The target is a maleylpyruvate isomerase N-terminal domain-containing protein from Micrococcales.

Target sequence: MTEHASQLCRQAQARLMHRVVQLTDKDIRSPSLLPDWTVGHVLTHLARNADAHSRRLSGALHGRDVPKYESGQEQRRNEIQEGSTRSAREIIADLNVSMSHLEEIFTQCTSSRVA

Starting nanobody, numbered sequentially along the chain: QVQLQESGGGLVQAGGSLRLSCTYSGQLISRLSMGWFRQAPGKERETVATIDPGGIFTQYADAVKGRFTISRDNAKDTVYLEMNSLKPEDTAVYYCASKDIRYSKKGFDNWGQGTQVTVSS

Structure prediction before any mutation:
Amino acid sequence: MTEHASQLCRQAQARLMHRVVQLTDKDIRSPSLLPDWTVGHVLTHLARNADAHSRRLSGALHGRDVPKYESGQEQRRNEIQEGSTRSAREIIADLNVSMSHLEEIFTQCTSSRVA
Amino acid sequence: QVQLQESGGGLVQAGGSLRLSCTYSGQLISRLSMGWFRQAPGKERETVATIDPGGIFTQYADAVKGRFTISRDNAKDTVYLEMNSLKPEDTAVYYCASKDIRYSKKGFDNWGQGTQVTVSS
């Protein structure tokens, strides 16, 4: 894994969080550019996607082949739908934690190249 | 089987201060929203303060704004409630609670045993 790719990912995550921390409940319920999804759906999906990447990268660090999704697509869809109903603050806090955890694992991956 | 344990309660005179602590013995407090709640005799339990997992957002009941401060130290698995300018009306059992913010409508579903705070006039 390259240090440049890891740094670009961290910068993108920071820019995303800077923009989303001000979103209100009204904003979260607004339509997104994706059909049938609100902004809340998109942010919930990003948080769950970050968690999935974290599991895959952590598995790779320990020599395990972990599937991207452990549950079926219908369960994933239901999790996103349910998560989209949370308050803006809950969705934003969830995304922040998921992104921070992924960033920590990226740091571990770049450090292992030095060893 | 997640365990929350409050400490720091006691008897204090009006105008005094107390600091409550809540330790979490489970995994990954950094994924949990934490809150302090209180219940006075004959009243329903009410929210005092909440803090999200990253500490980005806090919320306070109107009755405690400017007097109480919630904070967290995830490295120590601990949440705090700094209570200043205490009033007799703050007398209650104070509970620490947690919730996993990934689940939308379940509310705070893990609770400590509570610690008594008594404010004398």
């Amino acid at each position: 894994m390259t240090e440049h790719a890891s740094q670009l990912c961290r910068q993108a995550q920071a820019r995303l969080m800077h923009r989303v921390v001000q979103l209100t409940d009204k904003d979260i319920r607004s339509p997104s550019l994706l059909p049938d999804w609100t902004v809340g759906h998109v942010l919930t999906h990003l948080a769950r996607n970050a968690d999935a990447h974290s599991r895959r990268l952590s598995g790779a660090l320990h020599g395990r082949d972990v599937p991207k999704y452990e549950s079926g697509q219908e369960q994933r869809r239901n999790e996103i739908q349910e998560g989209s109903t949370r308050s803006a603050r809950e969705i934003i806090a969830d995304l922040n934690v998921s992104m921070s955890h992924l960033e920590e694992i990226f740091t571990q991956c770049t450090s292992s190249r030095v060893a | 089987q997640v365990q929350l344990q409050e400490s720091g309660g006691g008897l204090v005179q009006a105008g005094g201060s107390l600091r409550l602590s809540c330790t979490y013995s489970g995994q990954l407090i950094s994924r949990l929203s934490m809150g302090w709640f209180r219940q006075a005799p004959g009243k329903e339990r009410e929210t005092v303060a909440t803090i999200d997992p990253g500490g980005i957002f806090t919320q306070y009941a109107d009755a405690v704004k400017g007097r109480f401060t919630i904070s967290r130290d995830n490295a120590k698995d601990t949440v705090y409630l700094e209570m200043n300018s205490l009033k007799p009306e703050d007398t209650a059992v104070y509970y620490c609670a947690s919730k996993d913010i990934r689940y939308s409508k379940k509310g705070f579903d893990n609770w400590g045993q509570g610690t008594q705070v008594t404010v004398s006039s």

All structures and outcomes here are computed, with no laboratory measurement behind them.

Problem 1. The starting nanobody is the first working design. In its CDR3, Arg102 lies against target Arg48, and Ser104 hydrogen-bonds to the backbone of target Glu82. Classify the R102L/S104I variant as predicted to enhance, reduce or preserve affinity.

Solution. Strongly affinity-reducing, by prediction. The variant has no reliable placement on the target and is dropped. Two hydrophobic side chains may be ill suited to this charged patch.

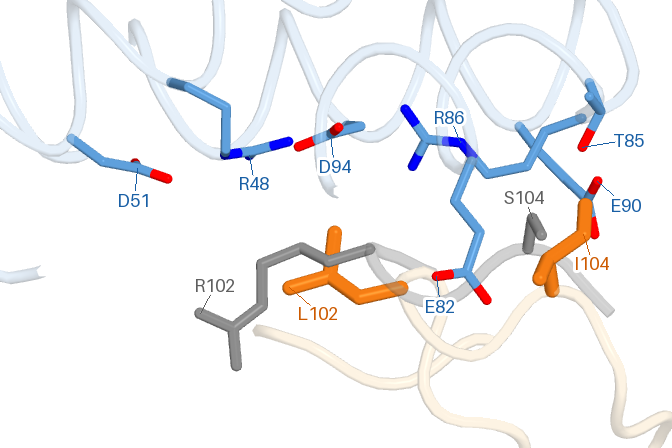
R102L and S104I near target Arg48, Glu82 and Arg86, with old side chains gray, new ones orange and target residues blue. Dashes in these pictures mark polar contacts in a single prediction; the text goes by what most predictions agree on, which may be fewer bonds.

Problem 2. In CDR2, Asp52 touches target Ala93 and Phe57 covers target Arg89 and Ile92. In CDR3, Tyr103 grazes target Arg86 and Ser104 bonds to target Glu82. Is the target predicted to be bound less tightly after D52P, F57L, Y103F and S104G?

Solution. Yes, far less tightly. No dependable complex emerges. Proline could distort CDR2 and leucine offers less surface than phenylalanine, but the four effects cannot be separated.

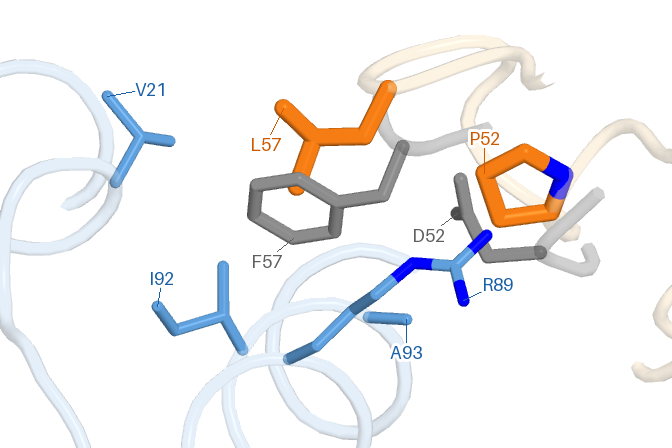
F57L and D52P beside target Arg89, Ile92 and Ala93.

Problem 3. Binder Asp52 touches target Ala93, Gly55 has no lasting contact, Ser104 bonds to target Glu82, and Lys105 brushes target Thr85. What is your best estimate of how D52Q, G55V, S104A and K105T affect binding?

Solution. They strengthen it, by this prediction, and the variant becomes the working design. Val55 rests against target Ala93 and Asn96, Gln52 keeps the Ala93 contact, and binder Pro53 gains one. Ala104 gives up the hydrogen bond and Thr105 has no stable contact. Fuller coverage of the target helix plausibly explains the gain, though no replacement is tested alone.

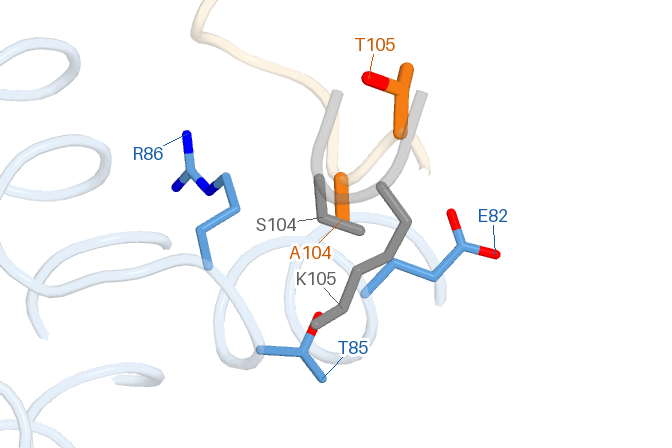
S104A and K105T near target Glu82, Thr85 and Arg86.

Problem 4. Binder Val55 touches target Ala93 and Asn96, Thr58 makes a backbone hydrogen bond to target Arg89, and Tyr103 skims target Arg86. Predicted verdict on V55I, T58P and Y103L?

Solution. Detrimental, so the working design stays. Ile55 reaches target Val21 and makes a backbone bond to Asn96, while Leu103 remains peripheral. Pro58 loses the Arg89 bond, and binder Ile56 takes over Phe57's contacts and also meets target Ala93. Proline, rigid and lacking an amide hydrogen, may have shifted CDR2.

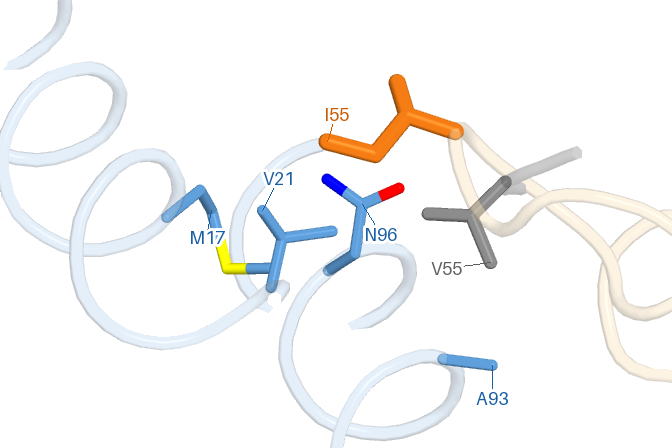
V55I among target Met17, Val21, Ala93 and Asn96.

Problem 5. Binder Pro53 sits against target Ala93 and Val97, and Phe57 against target Arg89 and Ile92. Are P53Q and F57V expected to weaken or strengthen binding?

Solution. They weaken it in the prediction. Gln53 keeps only Ala93, Val57 has no lasting contact, and binder Thr58 loses its bond to target Arg89. Binder Leu28 newly meets target His101, but this apparently cannot make up for the lost nonpolar packing.

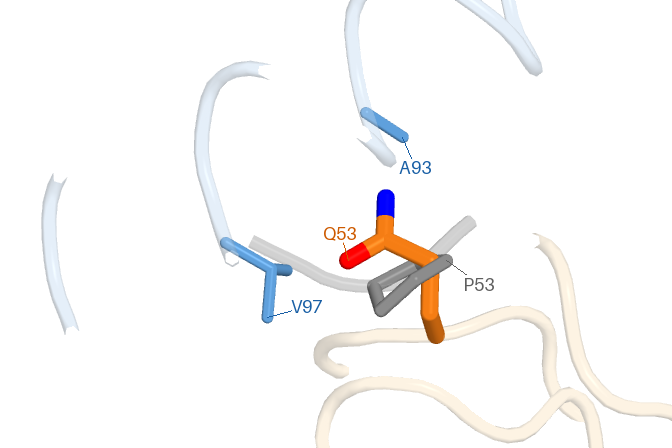
P53Q beside target Ala93 and Val97.

Problem 6. Arg31 in CDR1 forms a salt bridge with target Asp51, hydrogen-bonds to Ser98 and touches Val97, close to the like charge of Arg48. Binder Phe57 covers target Arg89 and Ile92. Classify the predicted effect of R31K and F57W on affinity.

Solution. Strongly affinity-reducing. Lys31 touches target Val97 and His101 but makes neither polar bond. Trp57 keeps both contacts, yet neighboring Thr58 loses its backbone bond. Positive charge alone may not suffice at position 31, since lysine lacks arginine's reach and its broad hydrogen-bonding tip.

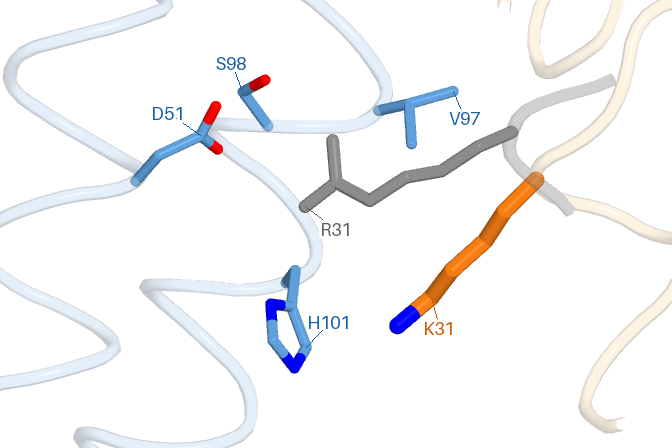
R31K near target Asp51, Val97, Ser98 and His101.

Problem 7. Binder Ser30 grazes target Val97, and Gly54 grazes Asn96 and Val97. Binder Val55 touches target Ala93 and Asn96, while Ala104 skims Glu82, Thr85 and Arg86. Is looser binding predicted after S30D, G54S, V55I and A104L?

Solution. Yes, much looser. Ser54 hydrogen-bonds to target Asn96 and touches Val97, Ile55 trades Ala93 for Ile92, and binder Arg31 gains a bond to target His101. Asp30 and Leu104 remain marginal. These contacts do not explain the loss.

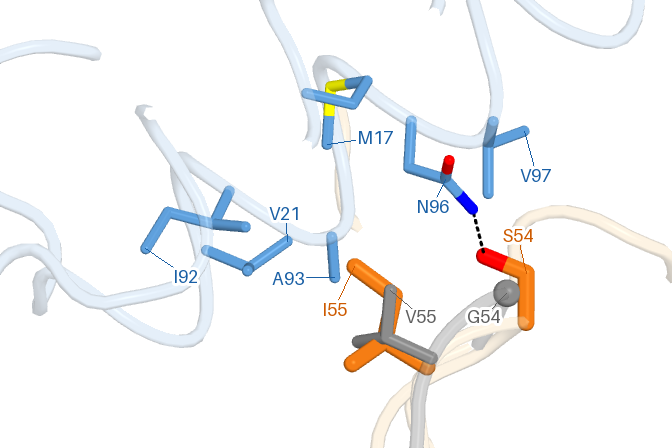
V55I and G54S near target Ile92, Ala93, Asn96 and Val97.

Problem 8. Ile101 in CDR3 makes a backbone hydrogen bond to target Arg86 and nestles against Glu90 and Asp94. Binder Ala104 lightly touches target Glu82, Thr85 and Arg86. Estimate whether I101F and A104S strengthen, weaken or preserve binding.

Solution. They weaken it greatly, by this prediction, leaving no trustworthy pose. The starting nanobody accommodates Ser104, so suspicion falls on Phe101, whose ring may be too bulky here.

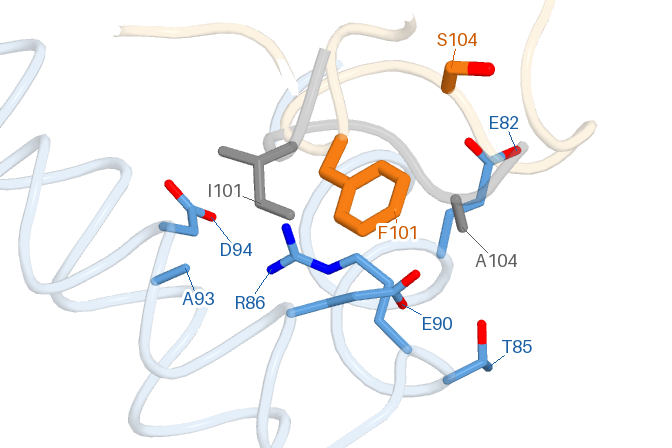
I101F and A104S near target Glu82, Arg86, Glu90 and Asp94.

Problem 9. Binder Ile101 contacts target Arg86, Glu90 and Asp94, and Arg102 leans on target Arg48. Predicted verdict on I101Y and R102G?

Solution. Highly detrimental. The variant cannot be placed with confidence. Tyrosine may crowd the target helix, while glycine removes the side chain that meets Arg48 and could loosen CDR3.

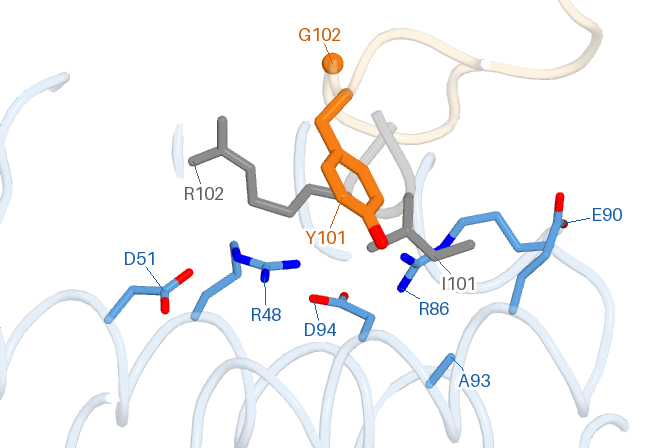
I101Y and R102G laid onto the working design's pose, near target Arg48, Arg86, Glu90 and Asp94.

Problem 10. Binder Arg31 bonds to target Asp51 and Ser98, and Ile101 fits against target Glu90 and Asp94. Do R31Y and I101H weaken or strengthen predicted binding?

Solution. They weaken it severely, and no credible complex forms. Losing the salt bridge or putting another ring at position 101 could each be responsible.

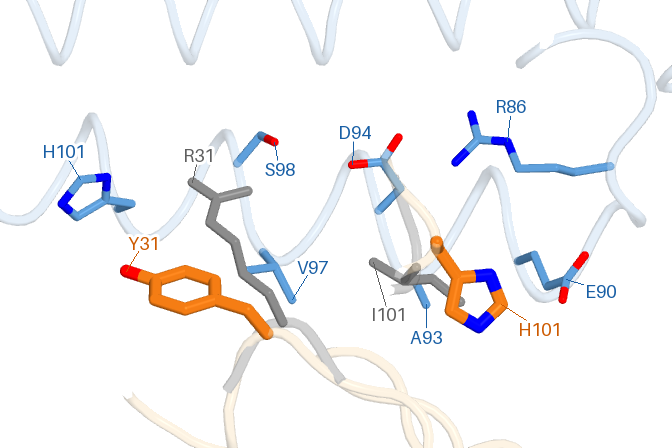
R31Y and I101H laid onto the working design's pose, near target Glu90, Asp94, Val97 and Ser98.

Problem 11. Binder Arg31 pairs with target Asp51, Gly54 skims target Asn96 and Val97, and Tyr103 brushes target Arg86. Classify the R31N/G54Y/Y103D variant by its expected effect on affinity.

Solution. Strongly affinity-reducing, with no reliable pose. Asparagine is short and uncharged, so it cannot form the salt bridge, and tyrosine may not fit where glycine lies close to the helix.

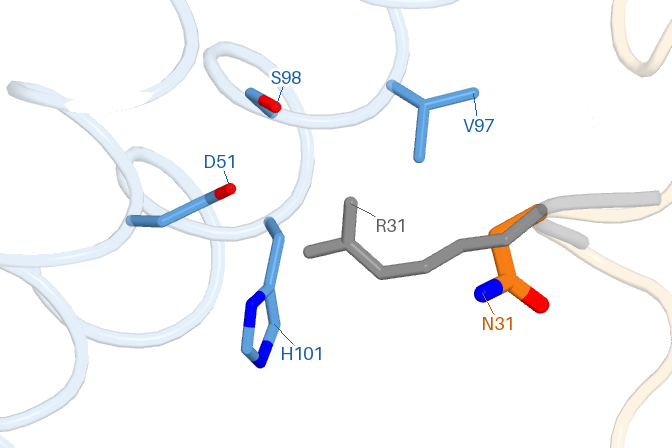
R31N near target Asp51, Val97, Ser98 and His101.

Problem 12. Binder Arg31 engages target Asp51, Val97 and Ser98, and Val55 touches target Ala93 and Asn96. Should the modelled complex be less tight after R31Y and V55G?

Solution. Yes, by a wide margin. Tyr31 still touches Val97, but a hydrogen bond to Asp51 replaces the salt bridge and the Ser98 bond disappears. Gly55 has no lasting contact, binder Pro53 loses target Ala93 and Val97, and Phe57 loses Ile92. The grip of both CDR1 and CDR2 appears to suffer.

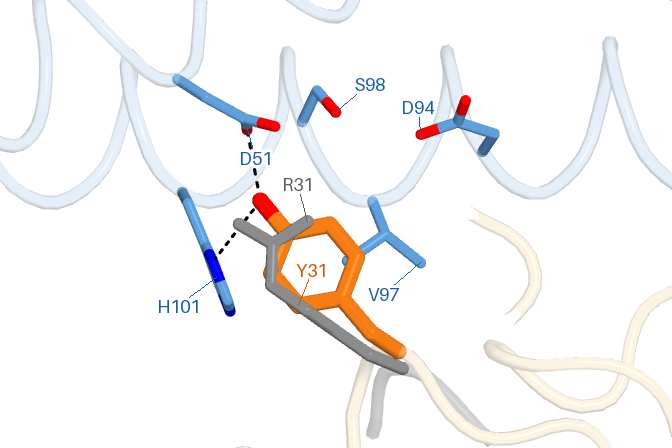
R31Y near target Asp51, Asp94, Val97 and Ser98.

Problem 13. Binder Arg31 pairs with target Asp51, Gln52 touches Ala93, Ile101 meets Glu90 and Asp94, and Ala104 grazes Glu82, Thr85 and Arg86. What is your estimate for binding after R31Y, Q52I, I101F and A104S?

Solution. Greatly weakened, by this prediction, with no dependable placement. The suspected problems at positions 31 and 101 recur, so little can be learned about Ile52.

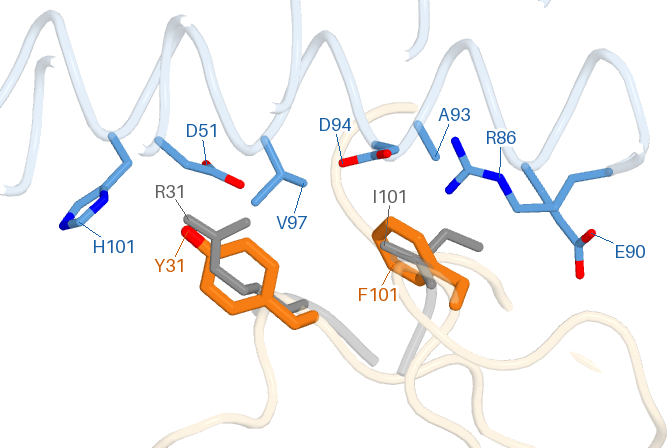
I101F and R31Y near target Asp51, Glu90, Asp94 and Val97.

Problem 14. Binder Ile101 bonds through its backbone to target Arg86 and touches Glu90 and Asp94, while Tyr103 only skims Arg86. Predicted verdict on I101Y and Y103Q?

Solution. Highly detrimental, leaving the pose uncertain. Because Tyr103 makes so little contact, the ring at position 101 is the likelier cause, though Tyr103 could help shape the loop.

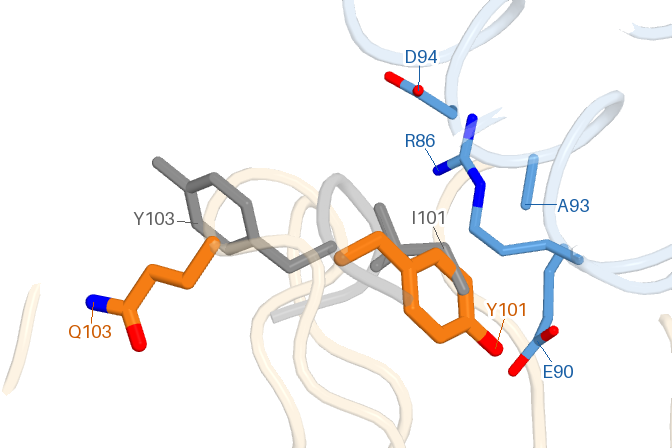
I101Y and Y103Q near target Arg86, Glu90, Ala93 and Asp94.

Problem 15. Binder Arg31 bonds to target Asp51 and Ser98, Gly54 brushes Asn96 and Val97, and Phe57 covers Arg89 and Ile92. Are R31L, G54T and F57I predicted to weaken or strengthen binding?

Solution. They weaken it sharply, and no convincing complex results. Leucine cannot make arginine's polar bonds, threonine may strain the CDR2 turn, and isoleucine lacks a flat aromatic face.

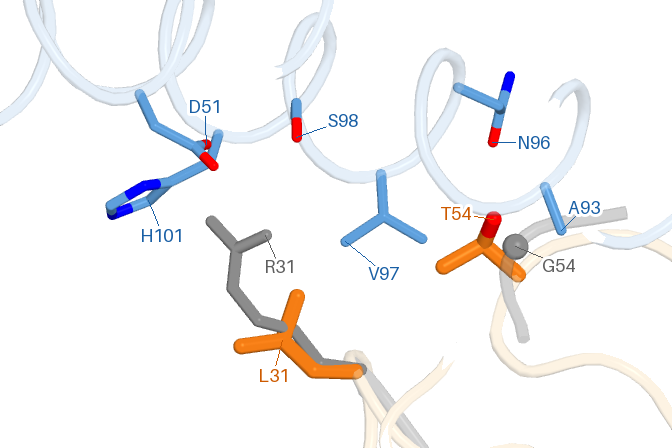
R31L and G54T laid onto the working design's pose, near target Asp51, Asn96, Val97 and Ser98.

Problem 16. Ser30 in CDR1 grazes target Val97, and Ile56 in CDR2 has no lasting target contact. Classify the predicted effect of S30G and I56V on affinity.

Solution. Affinity-enhancing, and this variant becomes the working design. Gly30 and Val56 remain just as peripheral, but binder Val55 gains a backbone hydrogen bond to target Asn96. The effect is probably indirect, perhaps through better seating of the loops.

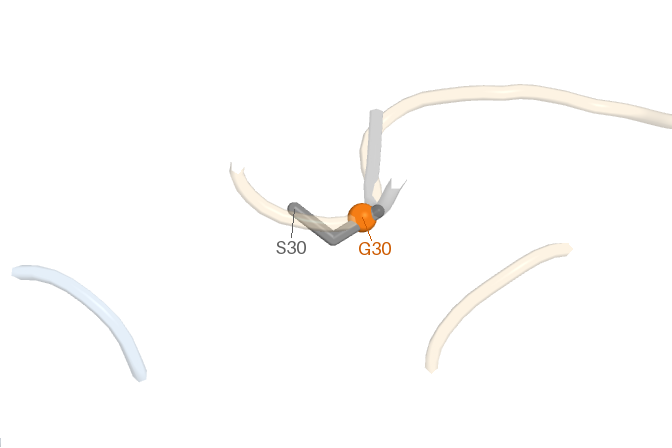
S30G, with no target residue close enough to be drawn.

Problem 17. Binder Leu28 and Val56 have no stable target contacts. Binder Ile101 now touches target Ala93 and Asp94, with its backbone bonded to Arg86. Is the target predicted to be bound less tightly after L28S, V56L and I101V?

Solution. No, more tightly, and all three are kept. Val101 retains the backbone bond and lies against target Glu90 and Asp94, while binder Arg102 adds a backbone bond to Arg86. Ser28 and Leu56 make no lasting contact. The smaller valine may let CDR3 settle closer, although the trial does not isolate it.

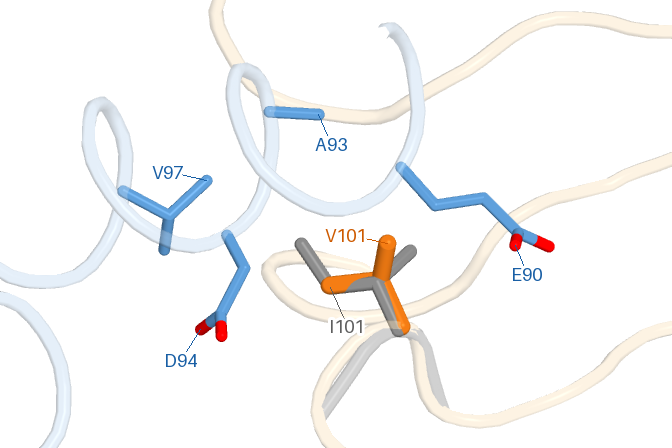
I101V beside target Glu90, Ala93, Asp94 and Val97.

This working design is the best overall, with a confidently modelled interface and far better predicted binding than the start. It carries L28S, S30G, D52Q, G55V, I56L, I101V, S104A and K105T.

Final sequence: QVQLQESGGGLVQAGGSLRLSCTYSGQSIGRLSMGWFRQAPGKERETVATIQPGVLFTQYADAVKGRFTISRDNAKDTVYLEMNSLKPEDTAVYYCASKDVRYATKGFDNWGQGTQVTVSS

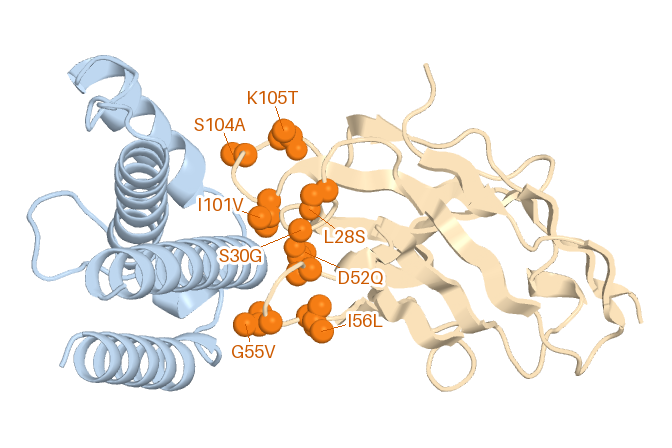
The whole final complex, with the target pale blue, the binder pale orange and side chains that differ from the start as orange spheres.

The predictions favor a binder that covers the target helix from Arg89 to Ser98 with close packing and a few polar anchors. In CDR1, they favor arginine at 31, bonding to target Asp51 and Ser98. In CDR2, they favor compact nonpolar Pro53 and Val55 over target Ala93, Asn96 and Val97, aromatic Phe57 over Arg89 and Ile92, and backbone bonds from binder positions 55 and 58. In CDR3, they favor Lys99 paired with target Glu90, a small branched side chain at 101, and Arg102 against target Arg48, with the backbones of 101 and 102 both bonded to the target's loop residue Arg86.

They disfavor rings at 101, proline at 58, and the replacements tried for binder Arg31, Pro53, Gly54, Val55, Phe57, Arg102 and Tyr103. Every trial combines replacements, so the warnings are firmest where they recur most consistently, at positions 31, 57 and 101.